Nanobody design against a DUF211 domain-containing protein

The target is a DUF211 domain-containing protein from the TACK group of archaea, possibly one domain of a longer chain. The site spans several strands and their neighbouring loops, with a helix along one side.

Target sequence: MSSRGTVIKKVVLDVLKPLEPSIIEMASRLASISHVNNVIITSVEIDRSTESVKISIEGDDIDMDKIKTAIEELGAVIHSVDEVTSAKRKKTLT

Starting binder, a 114-residue nanobody: QVQLVESGGGLVQVGGSLRLSCVVSGSVSRLGAMGWYRQAPGKRREMVADILRSGRTYYAGSVKGRFTISRDNAKKTSYLQMNNVKPEDTGVYYCRLLSRRQYWGQGTQVTVSS

Here is the predicted structure of the unmutated complex.
Amino acid sequence: MSSRGTVIKKVVLDVLKPLEPSIIEMASRLASISHVNNVIITSVEIDRSTESVKISIEGDDIDMDKIKTAIEELGAVIHSVDEVTSAKRKKTLT
Amino acid sequence: QVQLVESGGGLVQVGGSLRLSCVVSGSVSRLGAMGWYRQAPGKRREMVADILRSGRTYYAGSVKGRFTISRDNAKKTSYLQMNNVKPEDTGVYYCRLLSRRQYWGQGTQVTVSS
Repeated sequence: MSSRGTVIKKVVLDVLKPLEPSIIEMASRLASISHVNNVIITSVEIDRSTESVKISIEGDDIDMDKIKTAIEELGAVIHSVDEVTSAKRKKTLT
Repeated sequence: QVQLVESGGGLVQVGGSLRLSCVVSGSVSRLGAMGWYRQAPGKRREMVADILRSGRTYYAGSVKGRFTISRDNAKKTSYLQMNNVKPEDTGVYYCRLLSRRQYWGQGTQVTVSS
């Protein structure tokens, strides 16, 4: 994240969460993070106490530390980072 | 009130083995995912292993193939079998129960010596 030449555009996470908060609330919380443009949360498996979800986060300069902190504050844990898209920062050309 | 009590920590030589146990006591409406985390000095607590109620397991890449998590639901217990331990496995190991909310144990020290 300290490189001026590259940014993270997308991450896909395998996450285990408690049943509360709902995926609706979780998506809203994650989408409010700076540089996040949209969030997709897919419920993969629910048992009596927990829910496994796939979280897709897209943005223009995603800060993984902020994403991790927000997920942990909601009582969830990231089991894996399944996809990462990094790109060079584009400059406007005339 | 829910209590998680770890046991089995201690000193172990490089290449050796150690087995950690975590017993859940108290009133828990549902016994959900059980896991082990560790924290080395000056580092963030990291997930080591998780086991879901279904029996599905997850491991950190640094321990895969060396550590095994298991659970005994009748005893409300999770186990972490640590084989072929390395110096970087040194730290405080915490068990975690994820149910309607999360619960943590007090931690048990594991120290790997050469």

Numbering runs sequentially along each chain and follows no antibody scheme. The target offers nonpolar surface at L16, P18 and V77, a histidine at H79, a polar stretch from E45 to T50, and further acidic groups at E20 and E72. All structures and binding effects here are computed estimates, presumably reasonable but never measured. Each variant is built on the running best, initially the starting binder, and compared with it.

After L98F, the binder is predicted to hold the target more tightly than the running best does. In CDR3, leucine already lies against target L16, K17, P18 and T50. Phenylalanine keeps these and also reaches target V77, so its broad ring probably covers the nonpolar patch more fully. CDR1 adjusts too: binder A33 gains a backbone hydrogen bond and packing with target T50, and binder R30 trades target R48 for S49. The swap is carried forward.

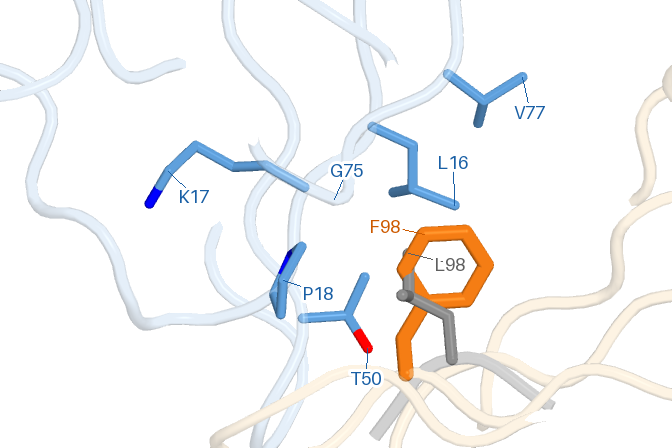
L98F beside target L16, K17, P18, T50 and V77, with the old side chain gray, the new one orange and target residues blue. Dashes in these pictures mark polar contacts in a single prediction; the discussion ignores those that don't recur across predictions.

With S29V installed, the nanobody is expected to prove an equivalent binder. Neither serine nor valine at this CDR1 position makes a lasting contact with the target, which likely explains the indifference. The running best keeps serine.

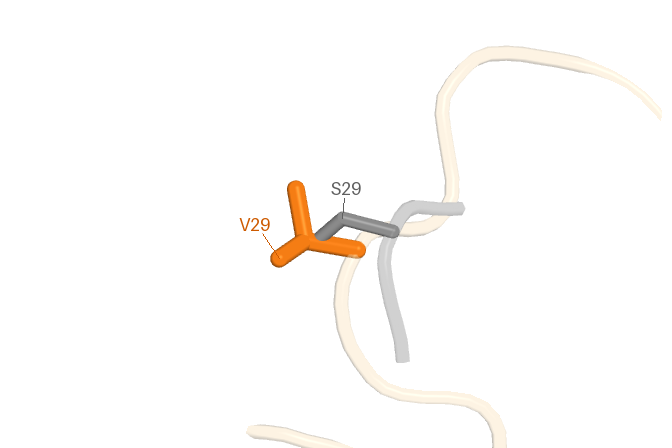
S29V, with no target residue near enough to be drawn.

Here's what S54P does to this binder: it lowers predicted affinity. The backbone of CDR2 S54 hydrogen-bonds to target D47, and proline loses that contact, plausibly because it has no amide hydrogen and restricts the loop's shape. Binder R44 also loses its hydrogen bond to target T69. The swap is dropped.

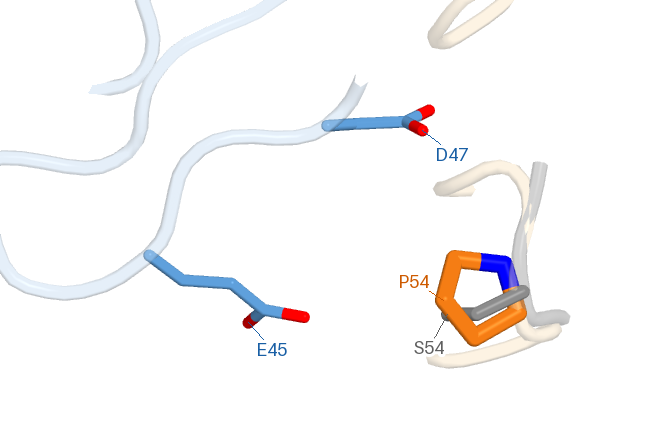
S54P with target E45 and D47.

The modelled interaction made by the L31I variant keeps roughly the strength of the running best. Leucine at this CDR1 position only grazes target R48, and isoleucine only grazes target S49, so little seems to depend on where the side chain branches. Leucine stays.

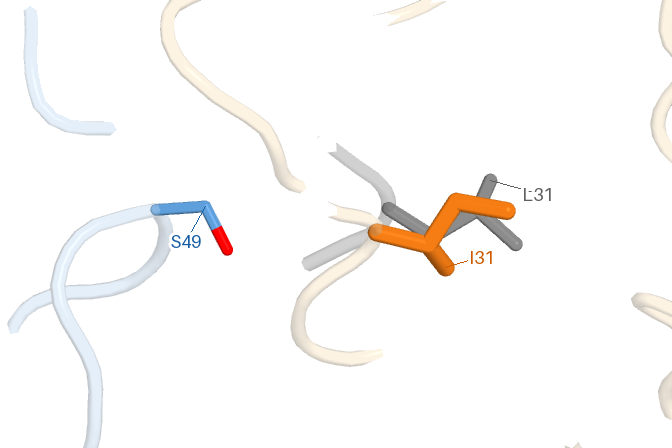
L31I next to target S49.

After R53N+Y58W, the binder is computed to grip the target more tightly than the running best. Both swaps are in CDR2. Arginine at 53 puts a positive charge near target R48; asparagine removes that likely repulsion and hydrogen-bonds to R48, while keeping the backbone bond to target D47. Tyrosine at 58 rests on target H79, whereas tryptophan also hydrogen-bonds to it and extends to target L16. Elsewhere, binder L52 settles against target D47 and binder R56 forms a salt bridge with target E45. Either swap or both could account for the gain, and they are carried forward together.

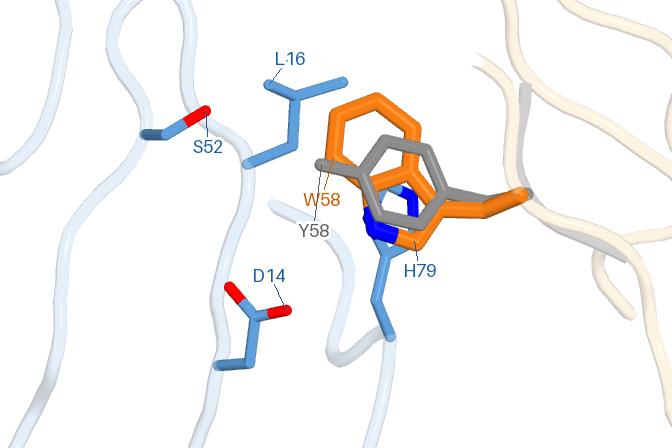
Y58W with target D14, L16, S52 and H79.

With R30Y+F98L installed, the nanobody is predicted to be a far inferior binder. In CDR1, tyrosine replaces a backbone hydrogen bond to target S49 with a hydrogen bond to target D47 and packing along D47 to S49. In CDR3, leucine gives up target K17 and V77. Binder A33 also leaves target T50, and binder D50 leaves target L16. The new tyrosine contacts evidently do not compensate, though this pair alone cannot apportion the loss. Neither swap is kept.

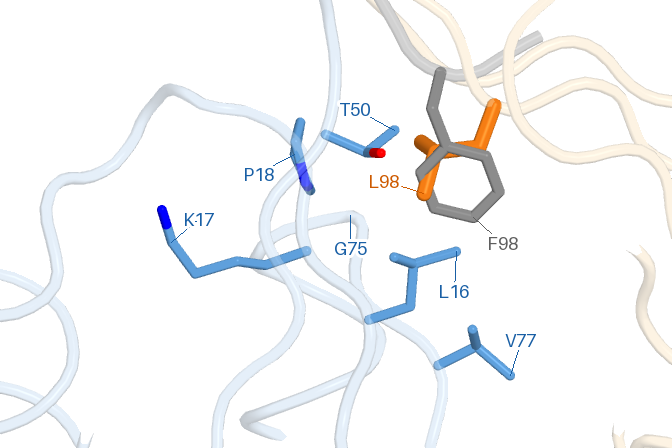
F98L with target L16, K17, P18, T50 and V77.

R101Y leaves predicted affinity about unchanged. Arginine at this CDR3 position skims target P18 and E20, while tyrosine lies against E20. Meanwhile the salt bridge from binder R56 to target E45 disappears, as does the contact of binder W58 with target L16, so gains and losses may cancel. Arginine stays.

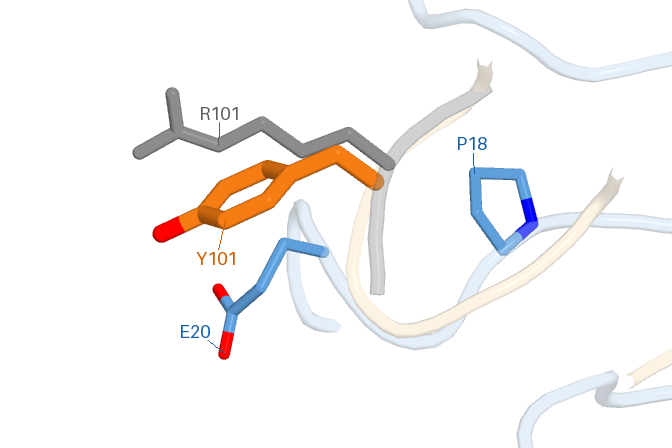
R101Y near target P18 and E20.

The modelled interaction made by the F98L variant loses strength against the running best. Leucine still meets target L16, K17, P18 and T50 but falls short of V77, and binder A33 and D50 again lose their contacts with target T50 and L16, respectively. The drop is smaller than for R30Y+F98L, suggesting that R30Y adds a cost in that pair. Phenylalanine is retained.

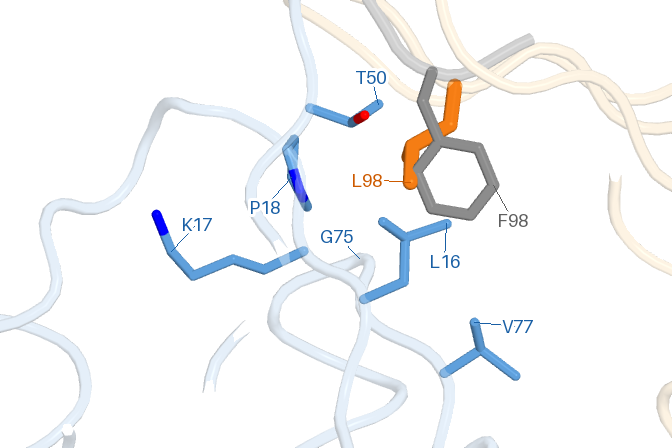
F98L among target L16, K17, P18, T50, G75 and V77.

After G32K+D50L, the binder is expected to hold the target far more loosely than the running best does. Binder G32 in CDR1 sits just at the surface of target D47 to T50, and binder D50 in CDR2 touches target L16 and hydrogen-bonds to target H79. The variant cannot be placed reliably on the target, so its contacts are unknown. Lysine may crowd the target loop, and a leucine side chain cannot hydrogen-bond, but the effects are not separable. Both swaps are dropped.

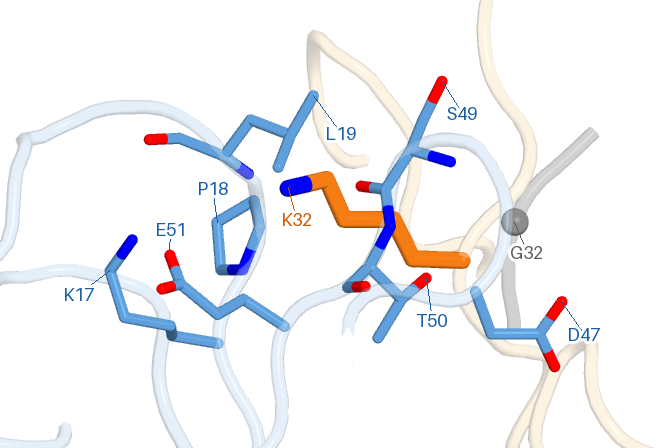
G32K laid onto the earlier design's pose, with target K17 to L19, D47, S49, T50 and E51.

With F98M installed, the nanobody is computed to be an inferior binder. Like leucine, methionine keeps target L16, K17, P18 and T50 but misses V77, with the same losses at binder A33 and D50. A new hydrogen bond from binder Q102 to the backbone of target G75 does not make up the difference. Hydrophobicity alone seems unable to replace the ring, and F98 stays.

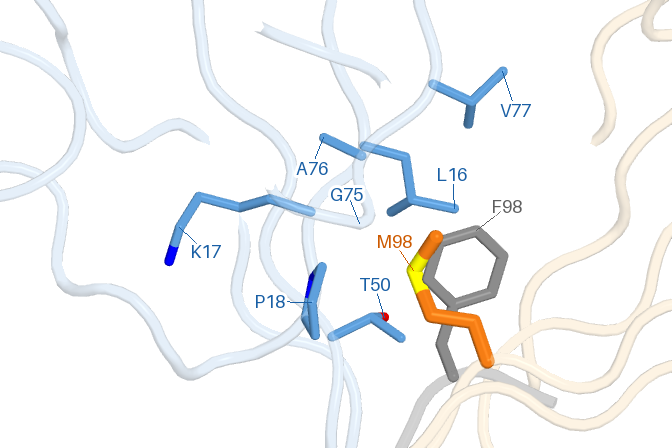
F98M with target L16 to P18, T50 and G75 to V77.

Here's what N53K+W58Y does: it sharply lowers predicted affinity. Lysine returns a positive charge to position 53, loses the contacts with target R48 and only brushes target D47. Tyrosine still rests on target H79 but lacks the hydrogen bond and the reach to target L16. Binder A33 and D50 lose target T50 and L16, respectively, although binder R30 gains packing on target R48. Charge repulsion and the smaller ring may both contribute. Neither swap is kept.

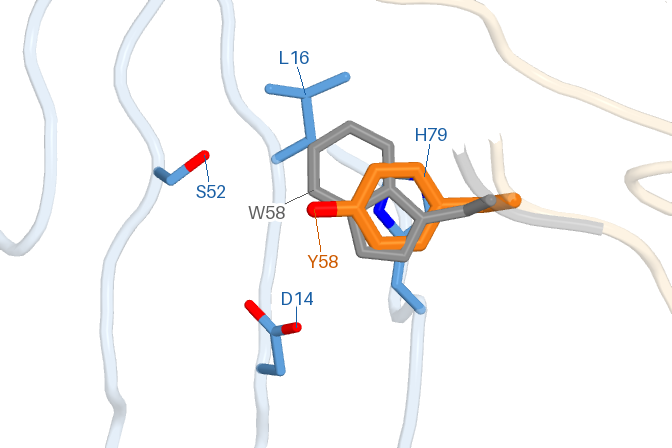
W58Y with target D14, L16, S52 and H79.

The interaction made by the D50E variant is predicted to keep about the strength of the running best. The longer acid still touches target L16 and hydrogen-bonds to target H79. Binder R30, M47 and Q102 gain contacts with target S49, H79 and G75, respectively, while binder A33 loses target T50 and binder N53 loses its hydrogen bond to target R48. The exchange appears even, and aspartate stays.

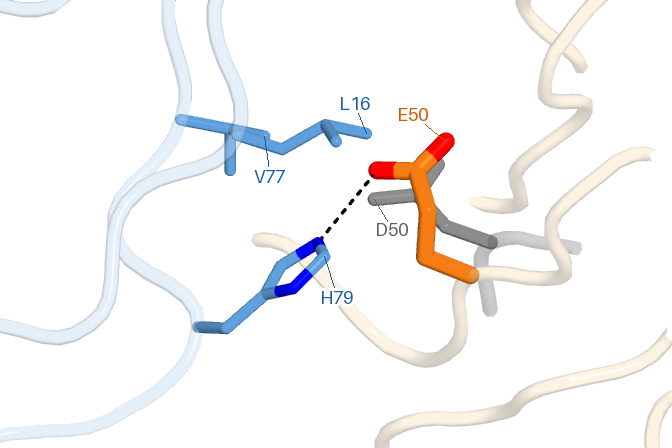
D50E beside target L16, V77 and H79.

After F98K, the binder's computed hold on the target is far looser than that of the running best. No dependable bound arrangement emerges to replace the ring's contacts with target L16, K17, P18, T50 and V77. Burying a positive charge on this largely nonpolar patch, near target K17, is probably costly. The swap is dropped.

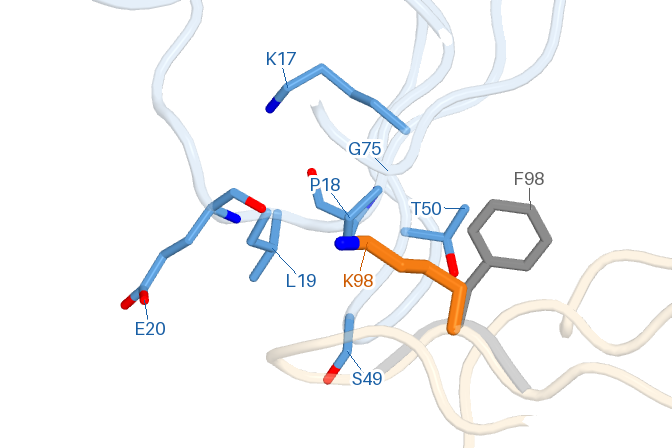
F98K laid onto the earlier design's pose, with target K17 to E20, S49, T50 and G75.

With R96Y installed, the nanobody is predicted to prove a far superior binder. Arginine at this CDR3 position hydrogen-bonds to the backbone of target G75. Tyrosine instead lies against target V77, while binder Q102 takes over the bond to G75 and binder framework R45 forms a salt bridge with target E72. Binder D50 and W58 lose touch with target L16, and binder N53 loses its hydrogen bond to target R48. Covering the valine with a ring while other residues supply polar contacts apparently outweighs those losses. The swap is carried forward.

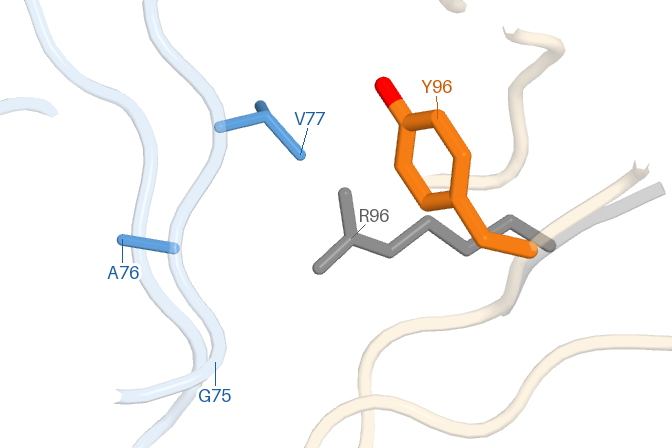
R96Y with target G75, A76 and V77.

A33V greatly lowers this binder's expected affinity. Alanine in CDR1 sits against target T50 and hydrogen-bonds to it through the backbone, whereas the valine variant has no trustworthy placement on the target. A branched side chain likely does not fit where the chains approach so closely. Alanine stays.

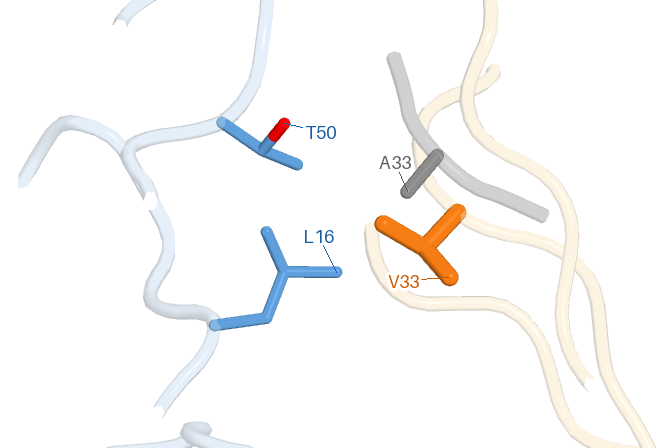
A33V near target L16 and T50.

The modelled interaction made by the G32A variant loses a great deal of strength against the running best. Glycine lightly touches target R48, S49 and T50, and alanine presses against S49. The contacts do not explain so large a loss; tight space, or a backbone shape that favors glycine, may be responsible. Glycine stays.

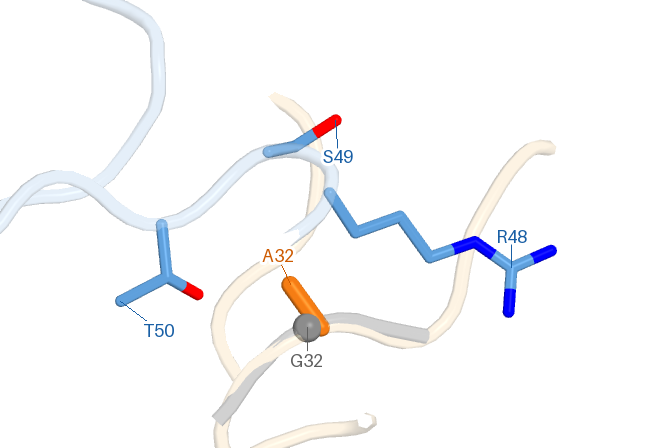
G32A with target R48, S49 and T50.

After N53Y, the binder is predicted to hold on about as tightly as the running best does. Tyrosine preserves the backbone bond to target D47 and the packing on target R48, and adds a hydrogen bond to R48. Binder R30 and S54 gain hydrogen bonds to target S49 and D47, respectively. These bring no clear benefit, perhaps because such polar groups are equally well satisfied by water. Asparagine stays.

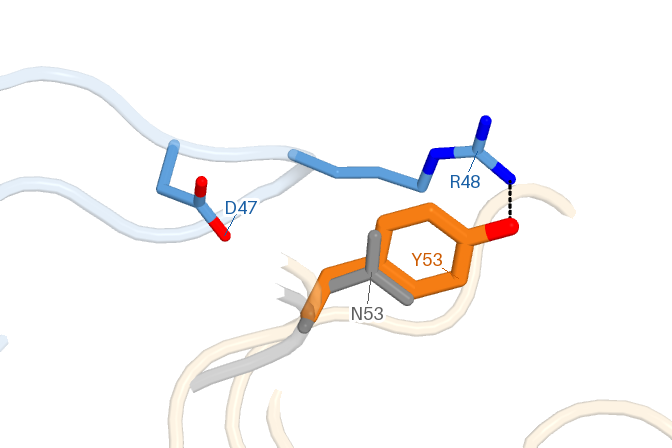
N53Y beside target D47 and R48.

With W58G installed, the nanobody is expected to be an inferior binder. Tryptophan lies against target H79, which glycine hardly reaches, and binder Q102 loses its bond to the backbone of target G75. A large side chain covering the histidine seems useful, so tryptophan is retained.

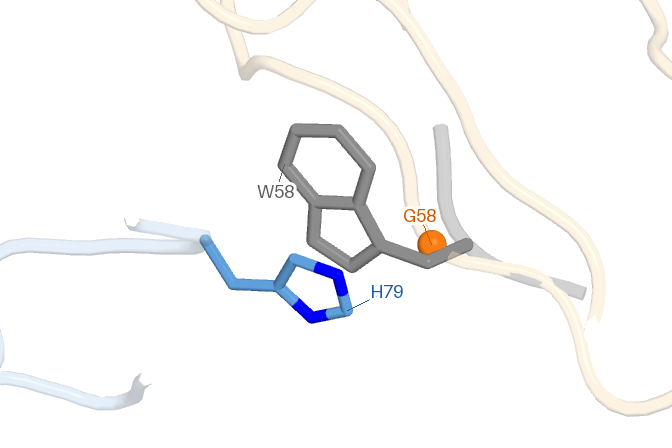
W58G next to target H79.

The best design overall is R53N+Y58W+R96Y+L98F, predicted to bind far more strongly than the starting nanobody, with a confidently modelled interface.

Final sequence: QVQLVESGGGLVQVGGSLRLSCVVSGSVSRLGAMGWYRQAPGKRREMVADILNSGRTWYAGSVKGRFTISRDNAKKTSYLQMNNVKPEDTGVYYCYLFSRRQYWGQGTQVTVSS

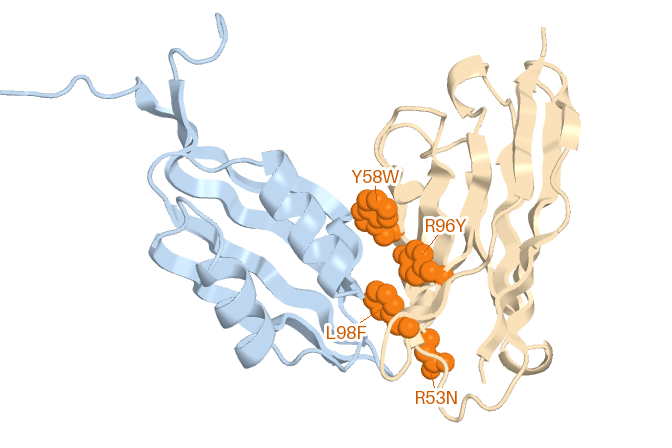
The final complex, with the target pale blue, the binder pale orange and the side chains changed from the start as orange spheres.

For this target, the predictions favor aromatic side chains at the core of the interface: binder F98 across target L16, K17, P18, T50 and V77, binder Y96 on target V77, and binder W58 on target H79. Either acid at binder position 50 serves to hydrogen-bond to that histidine. Opposite target R48, neutral asparagine and tyrosine do about equally well at binder position 53. Positive residues there look less suitable, although those comparisons also change position 58.

Around this core, the favored design has salt bridges from binder R44 and R45 to target E72, binder R56 to target E45, and binder R100 to target E20, plus backbone pairing of binder S99 and R100 with target L19 and E20. No swap tests these directly. Binder positions 29, 31 and 101 tolerate the swaps tried. The predictions argue against enlarging binder G32 or A33, putting proline at 54, removing the side chain at 58, or replacing the ring at 98 with leucine, methionine or, above all, lysine.